# Mutating a minibinder against a bacterial protein tyrosine phosphatase

The target is a bacterial protein tyrosine phosphatase.

Target sequence: MVKVLFVCLGNICRSPLAEGIMMKKLQEEGLEEKVYVDSAGTGSWHLGEQPDDRTFKVARKNGITLESLARQVSLDDLEMFDYILVMDENNLANVKQLDAEGYHHPKIYLMRDFEPSANQHPVPDPFWGTDEEFEHIHEVLNMALEYFIEHLKASSKL

Starting minibinder: QEITEEEREEFLKAFEKNKRKAEKAGRDYLTKKELRDLQKIVAHNPKMQELAKEVLKENGIPSH

Predicted complex (target, then binder):
């Protein structure tokens, strides 16, 4: 069973949505029993909270169920998960900081690292924007996760 | 798009109010509700969104 963790800052916008999109794609392909999916945040300020109401709104429009509560990423996560997918360079730096010896750095990827383009754009934080930015990150994550699932298939992990 | 003086003053007043409330409660962060109140002030002006992030960073407060 492959274990995948999505990580952003607060675990209320980007990473819960990525978790939900991934679960929906796995179910559509009959792969949900082969992949364990979770999400976490680098910050601790929203612990136990549901996703942002705008995250729920975009998820519902796209047939995605969100059940996660915000939690903080830990060193135990770096040991447990096979893939740690972070949304931006700040998330990357913060997750790497948990791993002082660097043993787990090879498991840590930017969300868009699996796309064929050389452009390594972040998944931008939509919090300060409008509903349009939440719709945009849904489109970005949806595409990025198609490539990630193809990576999992090509690597014979499924 | 330019930041108007009225927009800037509205944001800074709301920020200082929330910062004082957090300090009284012994918090070095703003709650989700406090952050959303600030976000609503800046949502339609990208320059105001950047101002909000800069002000939070300058004050050592997580942007969310």
């Amino acid at each position: 069973m492959v274990k995948v963790l999505f990580v952003c800052l607060g675990n209320i916008c980007r990473s819960p949505l990525a978790e939900g999109i991934m679960m929906k794609k796995l179910q559509e392909e009959g792969l949900e029993e082969k992949v364990y999916v979770d999400s976490a945040g680098t910050g601790s300020w929203h612990l136990g909270e549901q996703p942002d109401d705008r995250t729920f709104k975009v998820a519902r429009k796209n047939g995605i169920t969100l059940e996660s509560l915000a939690r903080q990423v830990s060193l135990d996560d770096l040991e447990m998960f096979d893939y740690i997918l972070v949304m931006d360079e700040n998330n990357l730096a913060n997750v790497k900081q948990l791993d002082a010896e660097g043993y787990h750095h090879p498991k840590i990827y930017l969300m868009r690292d699996f796309e064929p383009s050389a452009n390594q754009h972040p998944v931008p934080d939509p919090f300060w924007g409008t509903d349009e930015e939440f719709e945009h990150i849904h489109e970005v994550l949806n595409m990025a996760l198609e490539y990630f699932i193809e990576h999992l298939k090509a690597s014979s992990k499924l | 798009q330019e930041i108007t003086e009225e927009e800037r003053e509205e944001f800074l007043k709301a920020f200082e109010k929330n910062k004082r409330k957090a300090e009284k409660a012994g918090r070095d962060y703003l709650t989700k509700k406090e952050l959303r109140d600030l976000q609503k002030i800046v949502a339609h002006n990208p320059k105001m969104q950047e101002l909000a992030k800069e002000v939070l960073k300058e004050n050592g407060i997580p942007s969310h």

All structures and effects described here come from computational prediction, not measurement, and real binding may differ.

## Trial 1: Y29Q + R36Q

In the starting design, binder Y29 lies in a loop against target W45. Binder R36, on helix 2, forms a salt bridge with target D53 and rests against target F127 and the like-charged R54. The predicted effect of replacing both with glutamine is highly unfavorable for binding. The variant has no reliable placement on the target. Losing either the aromatic ring or the charge could be responsible.

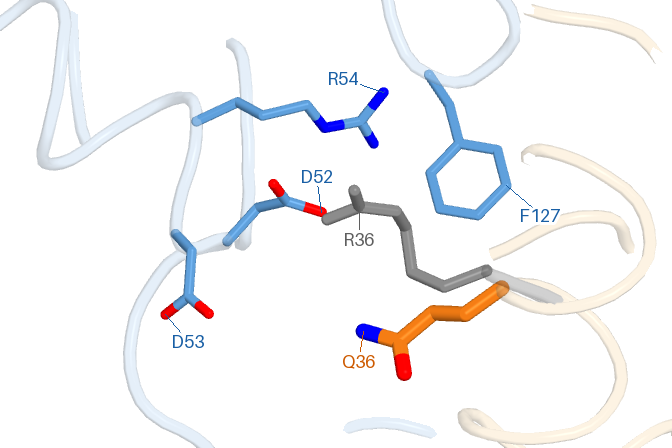
R36Q near target D52, D53, R54 and F127, with the old side chain in gray, the new one in orange and target residues in blue. Dashes in these pictures mark polar contacts in a single prediction; a bond that most other predictions lack is treated as absent in the text.

## Trial 2: R36A

This mutation removes only the arginine that reaches target D53, R54 and F127. Predicted affinity is greatly diminished relative to the working design, still the starting sequence. The binding arrangement becomes uncertain even with binder Y29 intact, which suggests that the arginine's salt bridge and packing outweigh any repulsion from target R54.

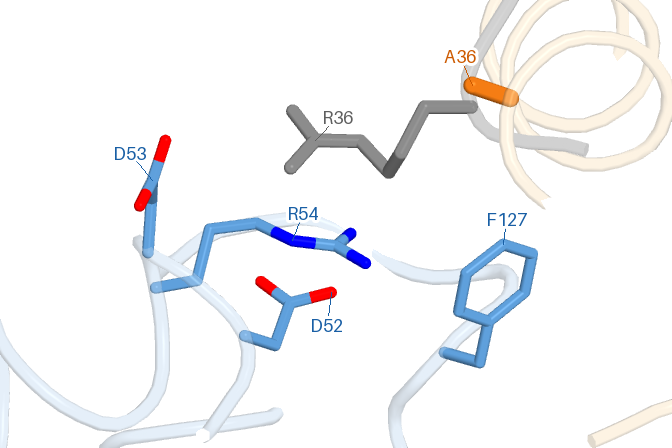
R36A with target D52, D53, R54 and F127.

## Trial 3: L35V

Binder L35, on helix 2, lies against the rings of target F127 and W128. The prediction flags a large loss of affinity for L35V, and no dependable complex emerges. Valine is hydrophobic but shorter, so it may fail to reach both rings; its branch near the backbone also suits a helix less well.

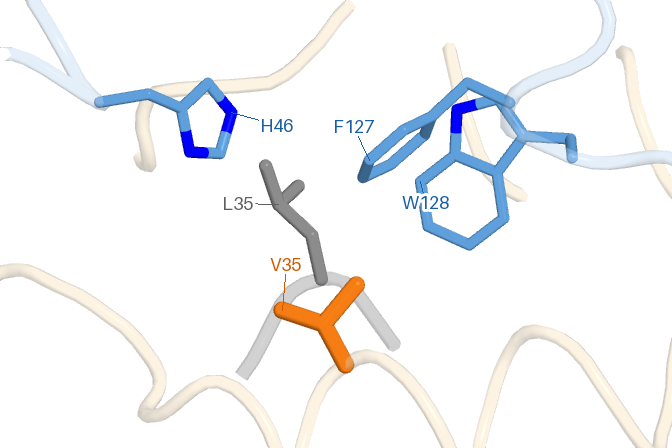
L35V with target H46, F127 and W128.

## Trial 4: A52D

Binder A52, on helix 3, touches target W128. The A52D mutant looks like a major step backward in predicted binding, and its position on the target is unresolved. A carboxylate pressed against the tryptophan would probably shed water without gaining a charged partner.

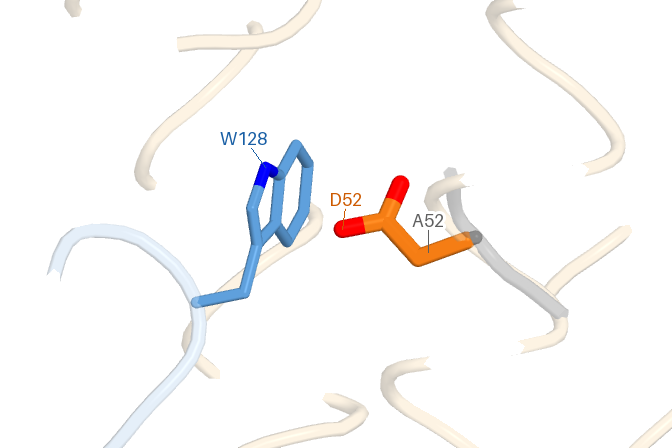
A52D beside target W128, with the variant laid onto the earlier design's pose.

## Trial 5: V42A

Binder V42, on helix 2, also contacts target W128. Compared with the working design, the V42A variant is predicted to bind worse. Its contacts cannot be assigned with confidence, but removing two methyl groups plausibly leaves a gap beside the tryptophan.

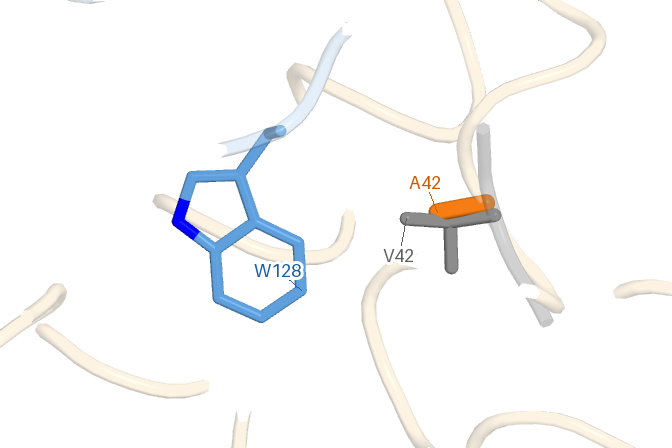
V42A beside target W128.

## Trial 6: L30F + P46K

Neither binder L30, in a loop, nor binder P46, on helix 3, makes lasting contact with the target. Following L30F + P46K, the complex is predicted to be more stable, and both mutations enter the working design. The new side chains also lack steady contacts, so direct interactions do not explain the gain. An effect on the binder's own fold is possible, though neither mutation can be credited separately.

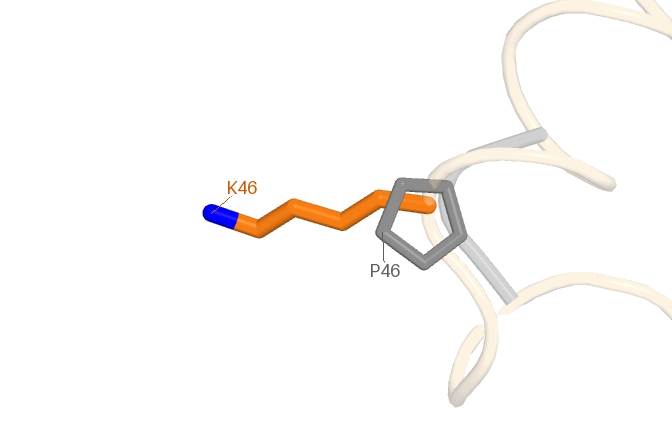
P46K, with no target residue close enough to be drawn.

## Trial 7: K32R + L35I

Binder K32, on helix 2, lies against target H46 and E49 and hydrogen bonds to the backbone of target Q50, while binder L35 contacts target F127 and W128. The pair K32R + L35I has an unfavorable predicted effect on binding.

The arginine forms salt bridges with target E49 and D52, and the isoleucine still meets both rings. Elsewhere, however, binder Y29 leaves target W45, binder S63 loses its backbone hydrogen bond to target W128, and binder H64 stops packing against target D125. The new salt bridges apparently do not compensate for these losses, which either mutation might cause.

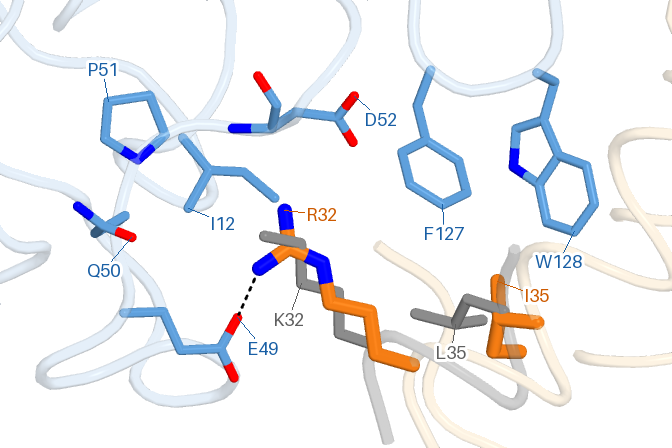
K32R + L35I with target I12, E49, Q50, P51, D52, F127 and W128.

## Trial 8: R36K

In the working design, binder R36 now pairs with both target D52 and D53 while resting against target R54 and F127. With lysine in its place, computed affinity falls far below that of the working design, and no trustworthy pose remains. Positive charge alone seems insufficient. Arginine's flat guanidinium group can spread hydrogen bonds across neighboring carboxylates and lie against a ring in ways that lysine's amine cannot.

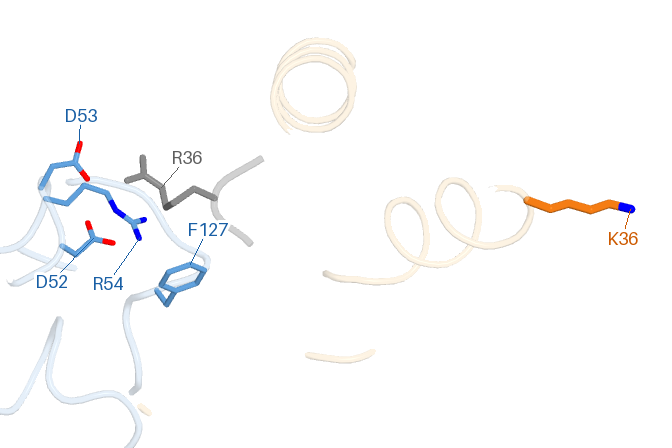
R36K with target D52, D53, R54 and F127, the variant laid onto the earlier design's pose.

## Trial 9: A43L

Binder A43, on helix 2, only grazes target W128, G129 and T130. For A43L, the prediction signals a large drop in affinity. The leucine packs against target T130 and binder K32 gains a salt bridge with target E49, but binder H44 loses its own contact with T130. There is probably too little room beside this target loop for a larger side chain to fit without displacing its neighbors.

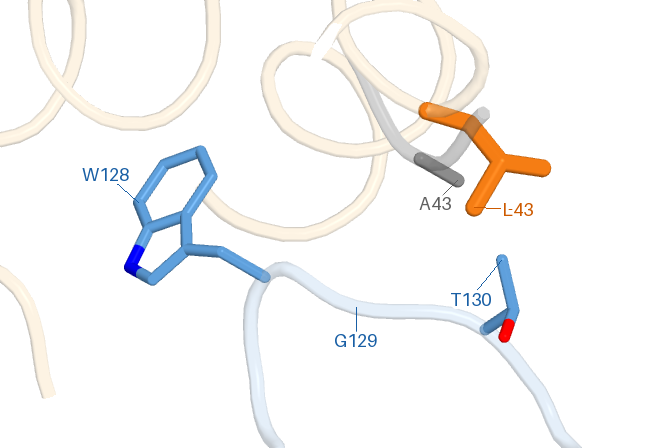
A43L with target W128, G129 and T130.

## Trial 10: R36Y

Tyrosine here replaces the arginine that bridges target D52 and D53 and touches target R54 and F127. In terms of predicted binding, this mutant is a step backward, though a smaller one than R36A or R36K.

The tyrosine hydrogen bonds to target D52 and packs against it and F127. The salt bridges disappear, as do the hydrogen bonds from binder K32 to the target Q50 backbone and from the binder S63 backbone to target W128. A long, flat side chain with a polar tip may reproduce part of arginine's role, but without the charge.

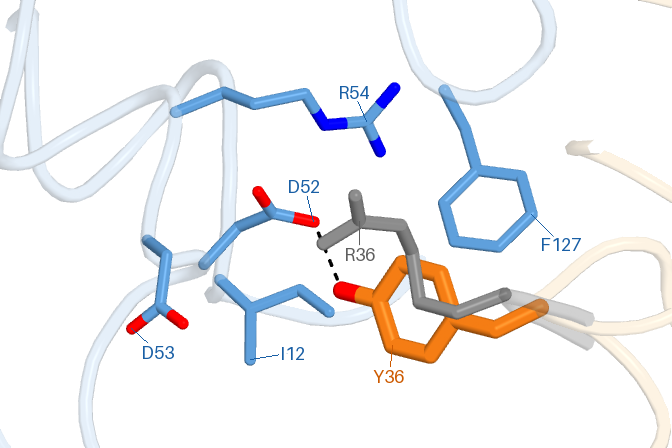
R36Y with target I12, D52, D53, R54 and F127.

## Trial 11: L35K

This mutation puts lysine in place of the leucine lying against target F127 and W128. Set against the working design, its predicted binding is much worse, with no well-defined arrangement on the target. Lysine has the length that valine lacks, but probably brings a charge into a site that favors leucine's nonpolar shape.

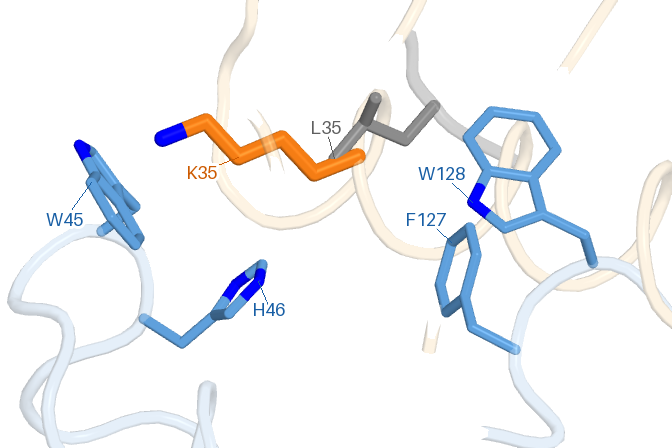
L35K with target W45, H46, F127 and W128, the variant laid onto the earlier design's pose.

## Trial 12: H44F

Binder H44, in the loop after helix 2, touches target T130. After H44F, the modelled complex is far less stable, and the binder's location is in doubt. Phenylalanine is larger and lacks histidine's polar nitrogens, so it may be a poor match for this polar, acidic stretch of the target.

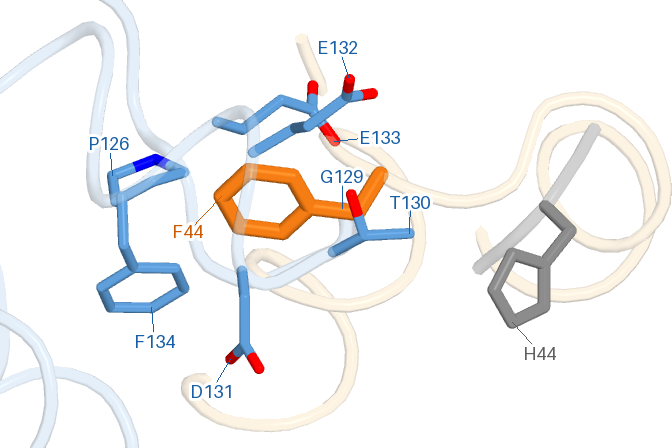
H44F with target P126, G129, T130, D131, E132, E133 and F134, the variant laid onto the earlier design's pose.

## Trial 13: A43S

Serine adds a hydroxyl to the alanine that skims target W128, G129 and T130. The predicted effect on binding is about neutral, and the working design keeps alanine. Serine makes the same marginal contacts. Taken with A43L, this suggests that size matters more than polarity here.

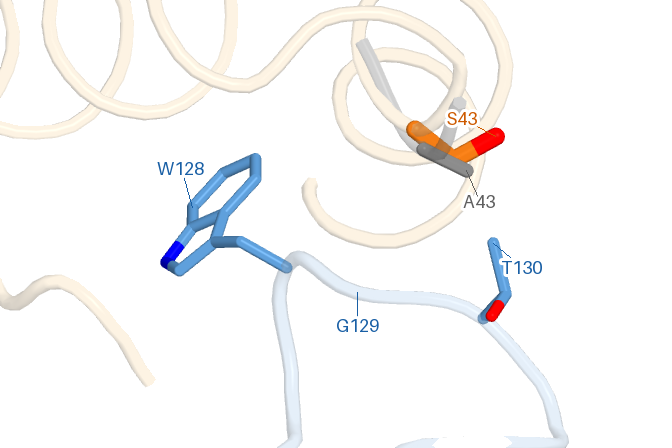
A43S with target W128, G129 and T130.

## Trial 14: H64M

Binder H64, the C-terminal residue, hydrogen bonds to target D125 and packs against it and target F127. With H64M, predicted affinity improves over the working design, and the mutation is carried forward.

Methionine gives up target D125 and settles against target I12, H46 and F127. Binder S63 exchanges its backbone hydrogen bond to target W128 for one through its side chain, and binder K32 loses contact with target H46. A flexible, nonpolar side chain seems to fit among these residues well enough to repay the lost polar contact.

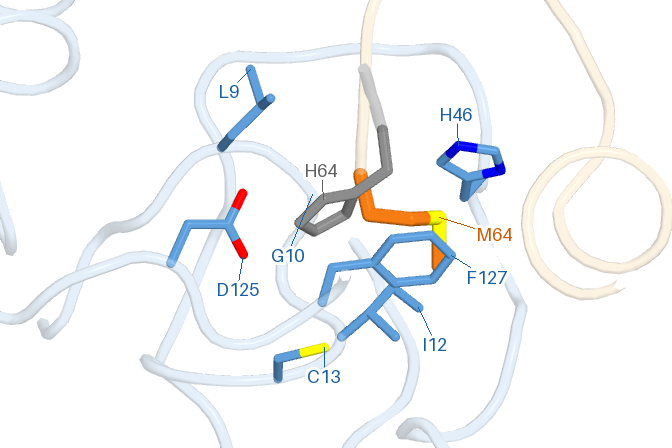
H64M with target L9, G10, I12, C13, H46, D125 and F127.

## Trial 15: A43I + A52I

Binder A43 lies at the fringe of target W128, G129 and T130, and binder A52 sits against W128. Changing both to isoleucine points to a severe loss of predicted affinity, with no credible docked arrangement. Crowding is a likely cause, in keeping with A43L and A52D, but this trial cannot apportion it between the positions.

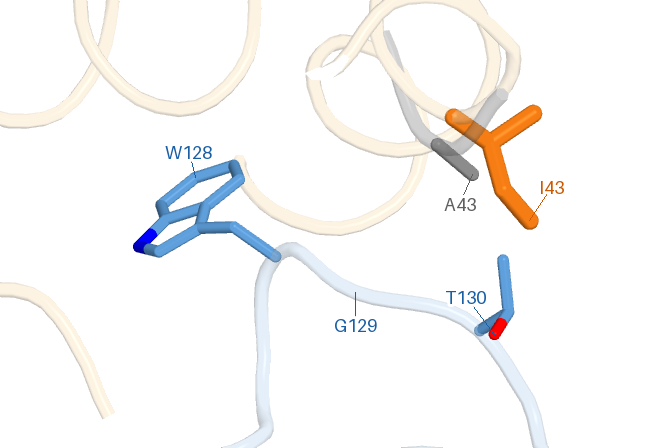
A43I with target W128, G129 and T130.

## Trial 16: M64W

Binder M64 contacts target I12, H46 and F127. The M64W mutant looks like a substantial setback for predicted binding. Tryptophan touches the same residues, while binder S63 loses its hydrogen bond to target W128. The contacts only partly explain so large a decline; the rigid, bulky ring may force the binder's tail out of position.

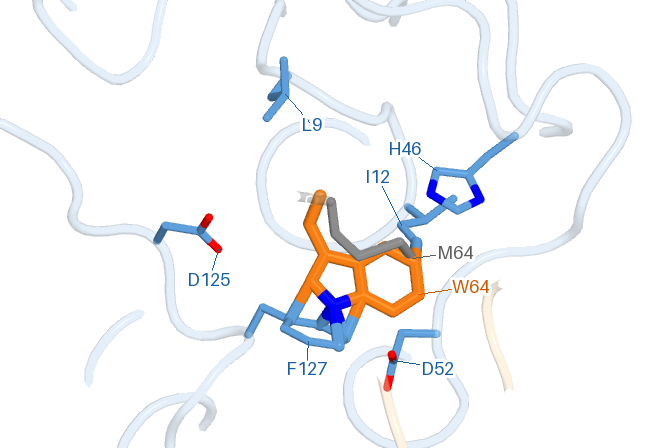
M64W with target L9, I12, H46, D52, D125 and F127.

## Trial 17: K32L

Binder K32 now rests against target E49 and hydrogen bonds to the target Q50 backbone. The K32L variant is predicted to bind better than the working design and replaces it. Leucine forgoes the hydrogen bond, keeps target E49 and restores contact with target H46. Despite the nearby acid, this position appears to benefit more from compact packing than from positive charge.

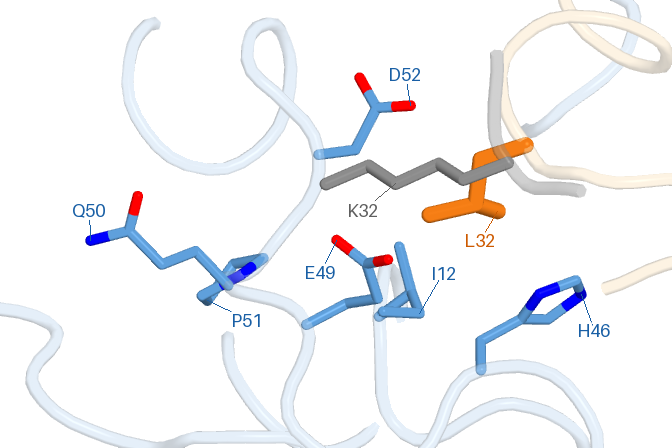
K32L with target I12, H46, E49, Q50, P51 and D52.

## The final design

The best design carries L30F + K32L + P46K + H64M. It has a confidently modelled interface and is predicted to bind far better than the starting design. In this complex, binder K46 forms a salt bridge with target E133, a contact not evident when the lysine was introduced.

Final sequence: QEITEEEREEFLKAFEKNKRKAEKAGRDYFTLKELRDLQKIVAHNKKMQELAKEVLKENGIPSM

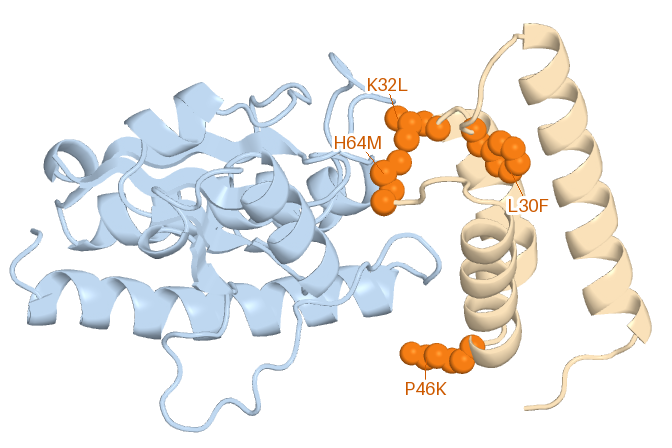
The whole final complex, with the target in pale blue, the binder in pale orange and side chains that differ from the start as orange spheres.

## What the target wants from a binder

The predictions favor a close fit around target F127 and W128. Binder L35, L38, Q39, V42, Q49, A52, K53 and L56 surround the tryptophan, and Q39 also hydrogen bonds to the target G129 backbone. Among the positions tested, the preferences are leucine at 35, valine at 42 and alanine at 52. Binder position 36 favors arginine, which pairs with the target's D52/D53 acidic patch and lies against F127.

At the edges, the predictions favor leucine at binder position 32, against target H46 and E49, and methionine at 64, against target I12, H46 and F127. Binder position 43 does best with alanine or serine, and 44 with histidine over phenylalanine. Binder Y29 and P62 cover target W45, and binder F30 and K46 are supported only as a pair.

The changes to avoid, according to these predictions, are charges at binder positions 35 and 52, shorter side chains at 35 and 42, added bulk at 43 and 64, and any of the tested replacements for R36, even one that keeps its charge.